The target is a bacterial thioesterase.

Target sequence: MWKTQITPRFSETDAKGHINNNVVPVWFAAGREAIFRLFSPDMDFTRVDLIVARIEVDFKAEIHCRTDVEVRTFIRKLGNSSVQIGHELWQDQHKVAEGTAIMVHFDYQTKQSSPLPDGIRSALQQHLLESTESNAQQQGHPDQDIKAEGLSHQLS

Starting minibinder: SEIKRRIIIRGMMYQELFRVMKSMLDEALENGEITEEEYESRAKQLMERYRERLEDEESKLRVEVENQ

All structures and changes in binding described here are computed predictions, not laboratory observations.

What does E27->S + D56->W + K60->V do to the starting binder, our template?

Prediction: The mutant underperforms by a wide margin in silico. In the binder's first helix, S27 loses glutamate's salt bridge to target R37. In the second, W56 trades a hydrogen bond to target Y108 for broader contact with F106, Y108 and K111, while V60 loses a faint touch on target S152. The binder shifts, and the added packing may not repay the lost polar bonds.

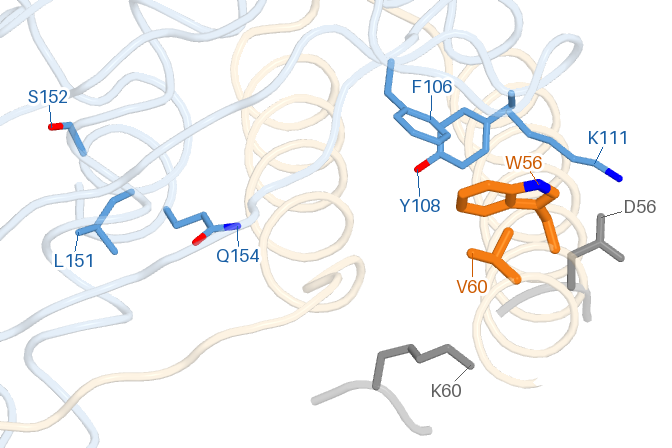
D56->W + K60->V near target F106, Y108, K111 and S152, with old side chains gray, new ones orange and target residues blue. Throughout, dashed lines are the polar contacts of just the one model drawn; the description keeps to bonds found in a majority of the models.

How does the template respond to K4->L + I7->F + I34->W?

Prediction: It underperforms badly in silico once mutated, with no reliable placement on the target. The template's strand pairs with the target's through backbone hydrogen bonds, K4 to target F59 and I7 to target V57, while loop residue I34 grazes target M43. Larger rings might crowd these sites, but no single replacement can be blamed.

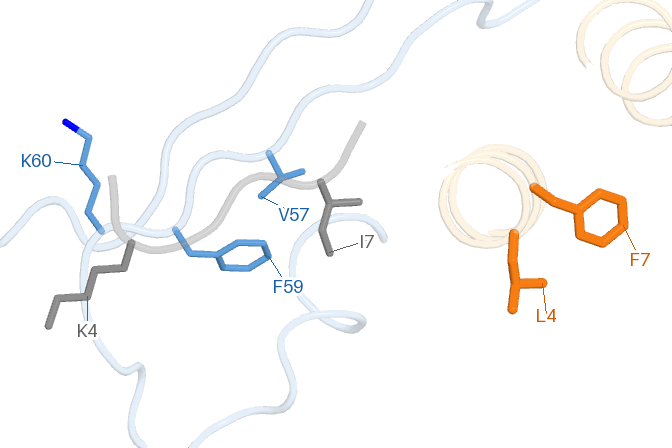
I7->F + K4->L overlaid on the template's pose, beside target V57, F59 and K60.

What about R5->H + I8->W + E16->M?

Prediction: This mutant also falls far short, underperforming in silico without a dependable bound structure. In the template, strand residues R5 and I8 rest against target F59 and E56, and E16 in the first helix forms a salt bridge with target R32. Methionine cannot keep that charge pair, which is one possible cost.

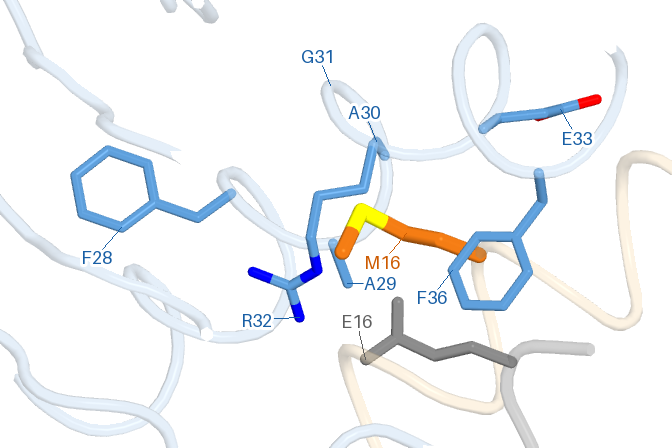
E16->M overlaid on the template's pose, near target A29, R32 and F36.

Where does I3->K + S23->N + R53->W + K60->L lead?

Prediction: In silico, it heavily underperforms the template. K3, just before the strand, loses contact with target D58, and N23 in the first helix lacks serine's hydrogen bond to target R37. In the second helix, W53 still meets target Y108 but forfeits the salt bridge to D49, while L60 has no stable partner. The binder shifts and its K4 unpairs from target F59, suggesting that several attachments loosen together.

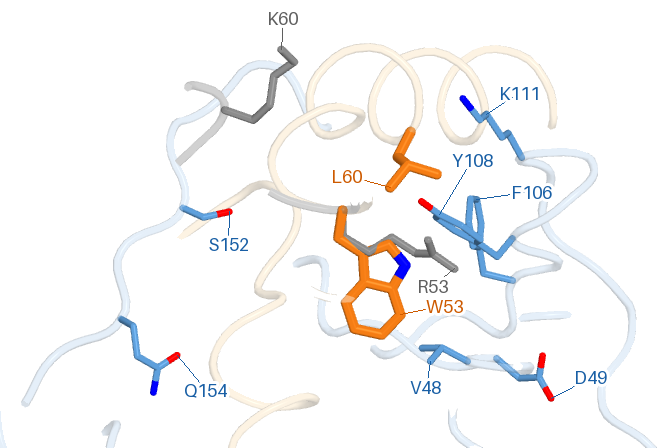
R53->W + K60->L near target D49, Y108 and S152.

What happens with M12->A + M13->V + R42->Y + Q45->V?

Prediction: The mutant underperforms sharply in silico. In the loop after the strand, A12 keeps target I51 but loses F106. V13 retains the backbone bond to target V52, yet loses methionine's packing along V52 to I55, plausibly because it is too short. In the second helix, Y42 exchanges a hydrogen bond to the backbone of target M43 for contact with F45, which binder V45 only brushes.

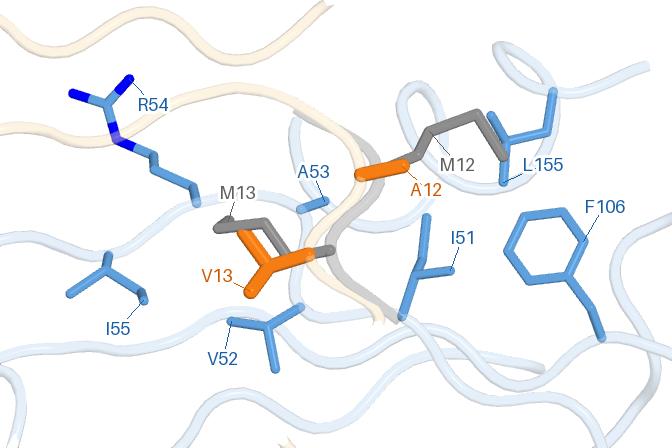
M13->V + M12->A beside target I51 through I55 and F106.

How does L25->R + D56->E + E58->R + K60->E compare?

Prediction: It underperforms severely in silico, and its position on the target is unresolved. Template L25, in the first helix, lies against target F45, a nonpolar partner that probably suits arginine poorly. In the template's second helix, D56 hydrogen-bonds to target Y108, whereas E58 and K60 have little or no contact to lose.

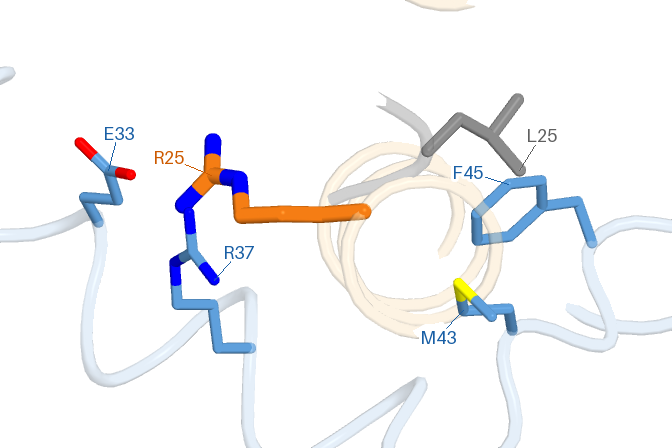
L25->R overlaid on the template's pose, near target R37, M43 and F45.

What should we expect from M12->F + Y14->I + E16->Y + D56->F?

Prediction: By a large margin, the mutant underperforms in silico. Loop residue F12 keeps only target I51, and I14 loses tyrosine's contacts with target I51 and Y108. Y16 reaches target P25, V26, A29 and I55 but gives up the R32 salt bridge, while F56 spreads over target I51, F106, Y108 and K111. Binder S23 and E27 also release target R37, so more aromatic surface apparently fails to offset the losses.

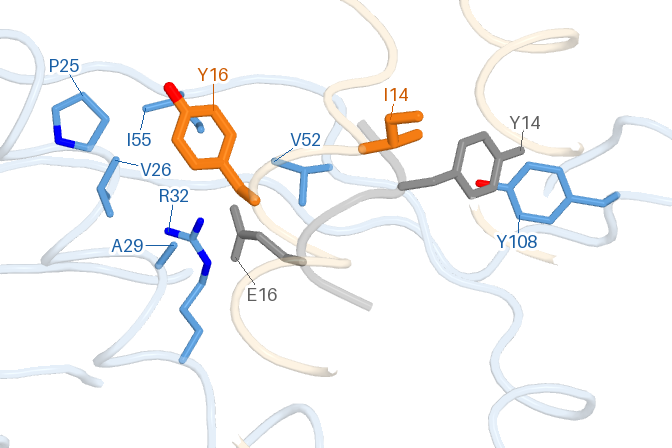
E16->Y + Y14->I near target P25, V26, A29, R32 and Y108.

What follows from I8->L + M12->V + R19->M + L25->R?

Prediction: This combination greatly underperforms in silico and yields no trustworthy complex. Template I8 meets target E56, M12 meets target I51 and F106, and R19 in the first helix skims target A29. Arginine again replaces the leucine beside target F45. That adds to the suspicion that charge is unwelcome there, without isolating it.

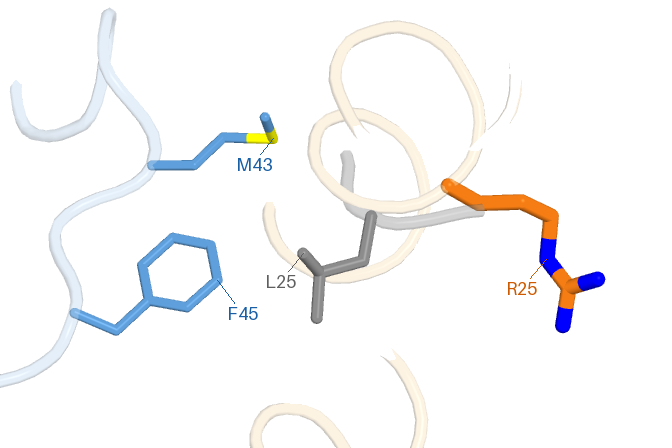
L25->R overlaid on the template's pose, beside target M43 and F45.

How does R5->H + R19->Y + I34->L + E52->G fare?

Prediction: It underperforms the template substantially in silico. H5 preserves the backbone bond and packing with target F59, but Y19 and L34 lose light contacts with target A29 and M43. G52 drops a backbone hydrogen bond to target Y108, and glycine's flexibility may weaken the second helix. Elsewhere, binder S23 loses its bond to target R37.

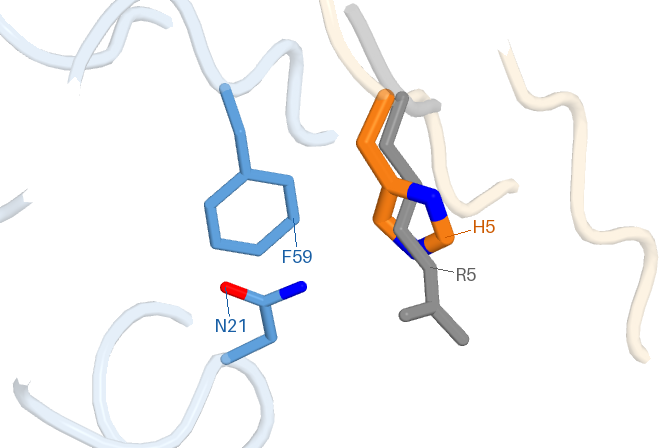
R5->H beside target N21 and F59.

What is the effect of R6->N + I7->N + E27->D?

Prediction: In silico the mutant underperforms drastically, leaving no credible binding arrangement. Asparagine can reproduce neither R6's salt bridge to target D58 nor I7's nonpolar contact with target F59, and it generally favors strands less than isoleucine does. D27 keeps its charge but may be too short to reach target R37.

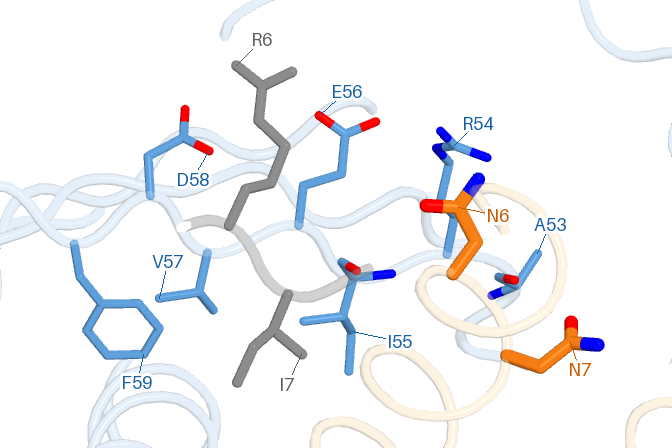
I7->N + R6->N overlaid on the template's pose, along target A53 through F59.

What does I3->V + L54->I + E58->K bring?

Prediction: The mutant outperforms the template in silico. V3 touches target D58 just as isoleucine does, and positions 54 and 58 in the binder's second helix have no lasting target contact before or after. Binder Y50 gains a hydrogen bond to target D49, while others to target V48 and Y108 disappear. These contacts do not explain the gain. All three replacements carry forward into the new template.

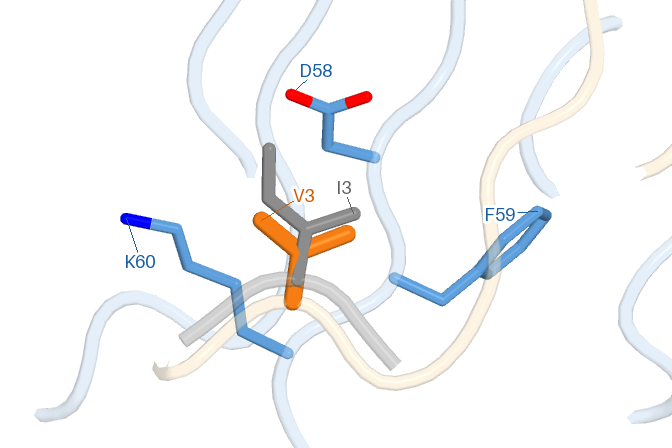
I3->V beside target D58, F59 and K60.

On this template, what comes of K4->L + M13->L + L61->V?

Prediction: It strongly underperforms in silico. The binder shifts, and L4 touches target F59 without the earlier backbone bond. L13 holds target V52 and I55 but loses A53 and R54, while V61, in a loop near the binder's end, picks up target L151. As with valine, a branched side chain at binder position 13 may follow the target strand less well than flexible methionine.

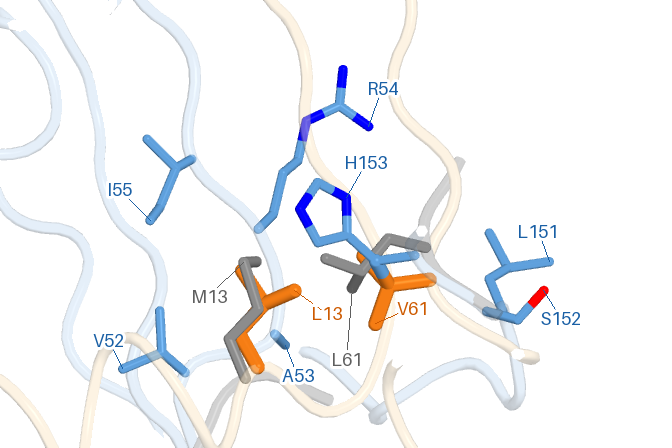
M13->L + L61->V near target V52 through I55 and L151.

Where does R5->N + S23->Y + R49->F stand?

Prediction: This mutant underperforms in silico. N5 maintains the strand contacts with target F59, and Y23 swaps a hydrogen bond to target R37 for packing against A30 and E33. In the second helix, F49 loses all of arginine's partners on the target: the F45 backbone, T46, Y108 and the D49 salt bridge. The missing polar links are a plausible cause.

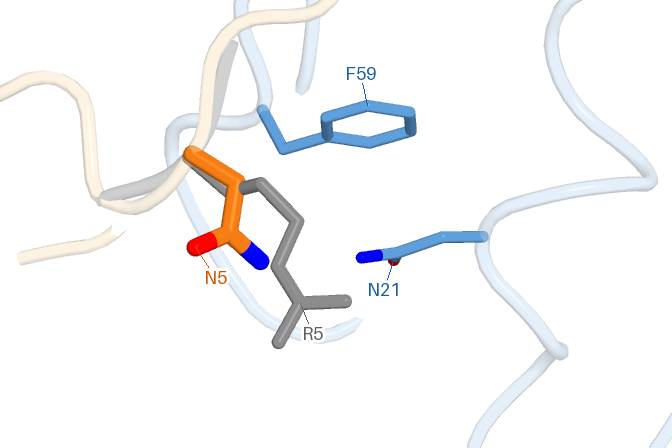
R5->N beside target N21 and F59.

And what of K4->L + M12->P + I34->L + Q45->R?

Prediction: In silico, this set outperforms the template. L4 keeps its backbone bond to target F59 and lies against A61 as well as K60. R45, in the second helix, forms a salt bridge to target D44 where glutamine has no steady partner. In the loops, P12 only grazes target I51 and V52, giving up methionine's fuller contact with I51 and F106, and L34 brushes target D42.

The new charge pair is an attractive explanation, and proline may stiffen its loop, but neither is tested alone. L4 and L34 also occur in losing mutants, so context matters. All four replacements join the template.

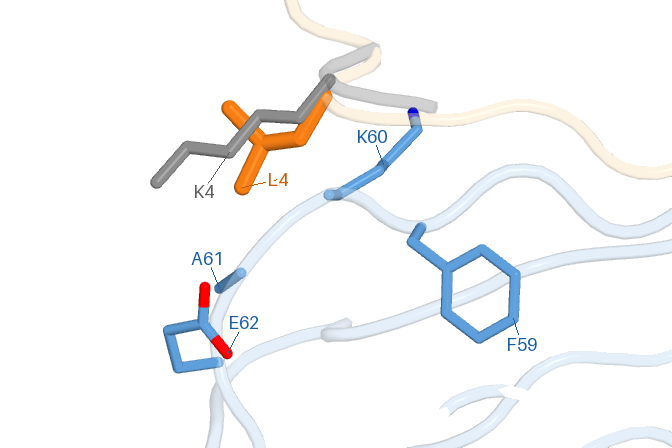
K4->L beside target F59, K60, A61 and E62.

How does R10->E + E16->Q + R49->H turn out?

Prediction: It roughly matches the template in silico and is not kept. On the strand, E10 turns a like-charge encounter with target R54 into a salt bridge, while Q16 reduces the salt bridge with target R32 to a hydrogen bond. H49 bonds to target D49 instead of the T46 backbone and loses Y108. Gains and losses may cancel.

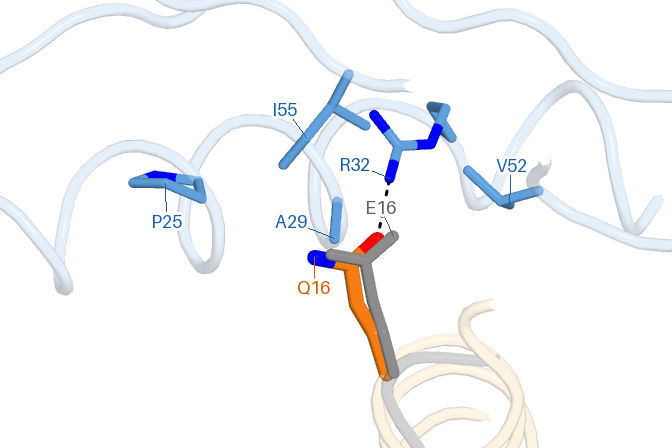
E16->Q near target A29, R32 and V52.

What results from Q15->L + M21->P + R49->H?

Prediction: The mutant performs about level with the template in silico, so the template stays. In the first helix, position 15 has no steady target contact either way. P21 preserves methionine's contacts with target F36 and F45, although proline often disturbs helices. H49 again hydrogen-bonds to target D49, perhaps compensating as binder R53 loses its salt bridge to that residue.

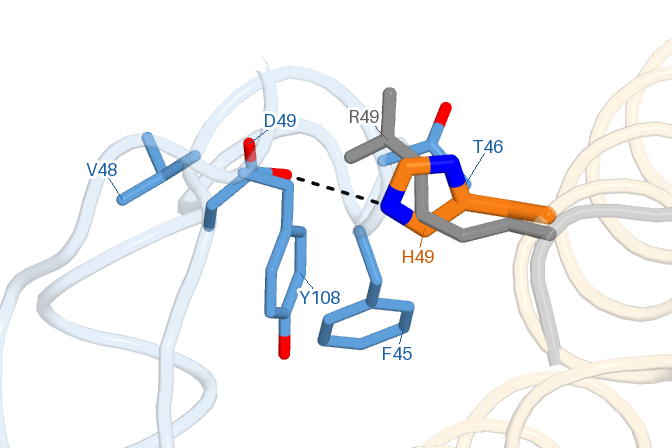
R49->H near target T46, D49 and Y108.

What do we get from I8->P + I9->K + M13->Q + R42->T?

Prediction: The mutant underperforms steeply in silico and adopts a different pose. P8 and K9 leave target E56 and I55, Q13 moves from the target strand to K111, and T42 meets target V104 instead of the D42 to D44 loop. Proline lacks a backbone amide hydrogen and fits strands poorly, so disrupted pairing is a likely contributor.

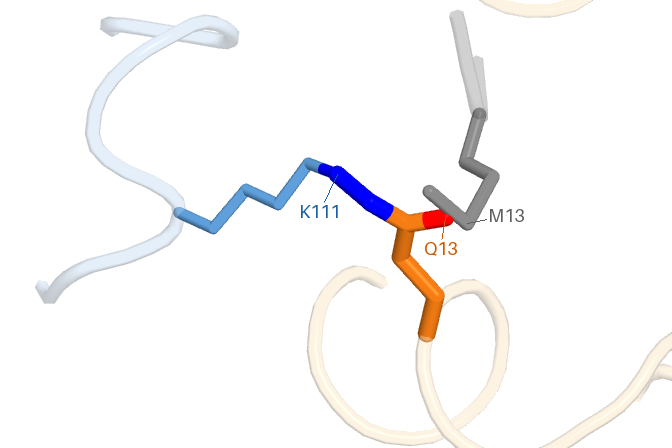
M13->Q near target K111, with the old binder overlaid on the new pose.

How does R6->I + I8->V + I9->R + R42->Y perform?

Prediction: It underperforms by a long way in silico, with no convincing placement. I6 cannot retain arginine's salt bridges to target E56 and D58. V8 shortens a side chain that meets target E56, and R9 puts charge where isoleucine lies against target I55. Y42 replaces an arginine bonded to the backbone of target D42. Any of these could contribute.

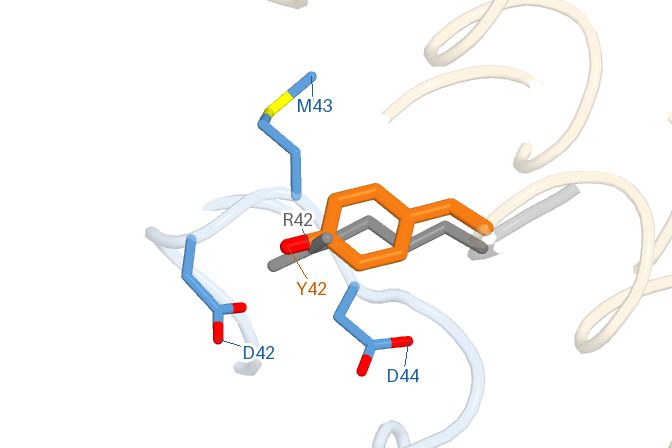
R42->Y beside target D42, M43 and D44.

The best design overall carries I3->V + K4->L + M12->P + I34->L + Q45->R + L54->I + E58->K. It outperforms the start in silico, and its interface is predicted with confidence.

Final sequence: SEVLRRIIIRGPMYQELFRVMKSMLDEALENGELTEEEYESRAKRLMERYRERIEDEKSKLRVEVENQ

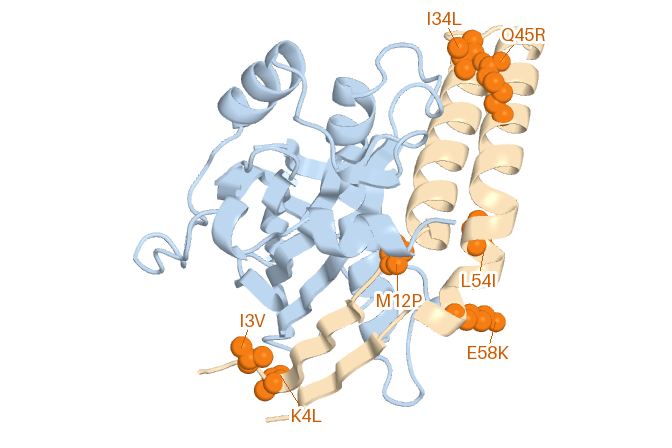
The final complex, with the target pale blue, the binder pale orange and side chains that differ from the start as orange spheres.

What, then, does this target want? Because the replacements always come in groups, the lessons for single positions are inferences. The predictions favor a binder strand and adjoining loop, positions 4 to 13, whose backbone pairs along target V52 to F59. They favor nonpolar I7 and I9 against target F59 and I55, positive R6 beside target E56 and D58, and a long, flexible M13 across target V52 to I55.

In the first helix, the favored design presents nonpolar L17, V20, M21, M24 and L25 to the patch around target F36, M43 and F45, with a polar partner at position 16 for target R32. In the second, arginines 42, 45, 49 and 53 supply hydrogen bonds and salt bridges along the target's acidic stretch from D42 to D49, and the last two also rest against target Y108. Histidine appears tolerable at binder position 49.

The predictions disfavor combinations that put proline or asparagine in the middle of the binder's strand, charge at its positions 9 or 25, or branching at 13, as well as those that trade salt bridges for aromatic bulk.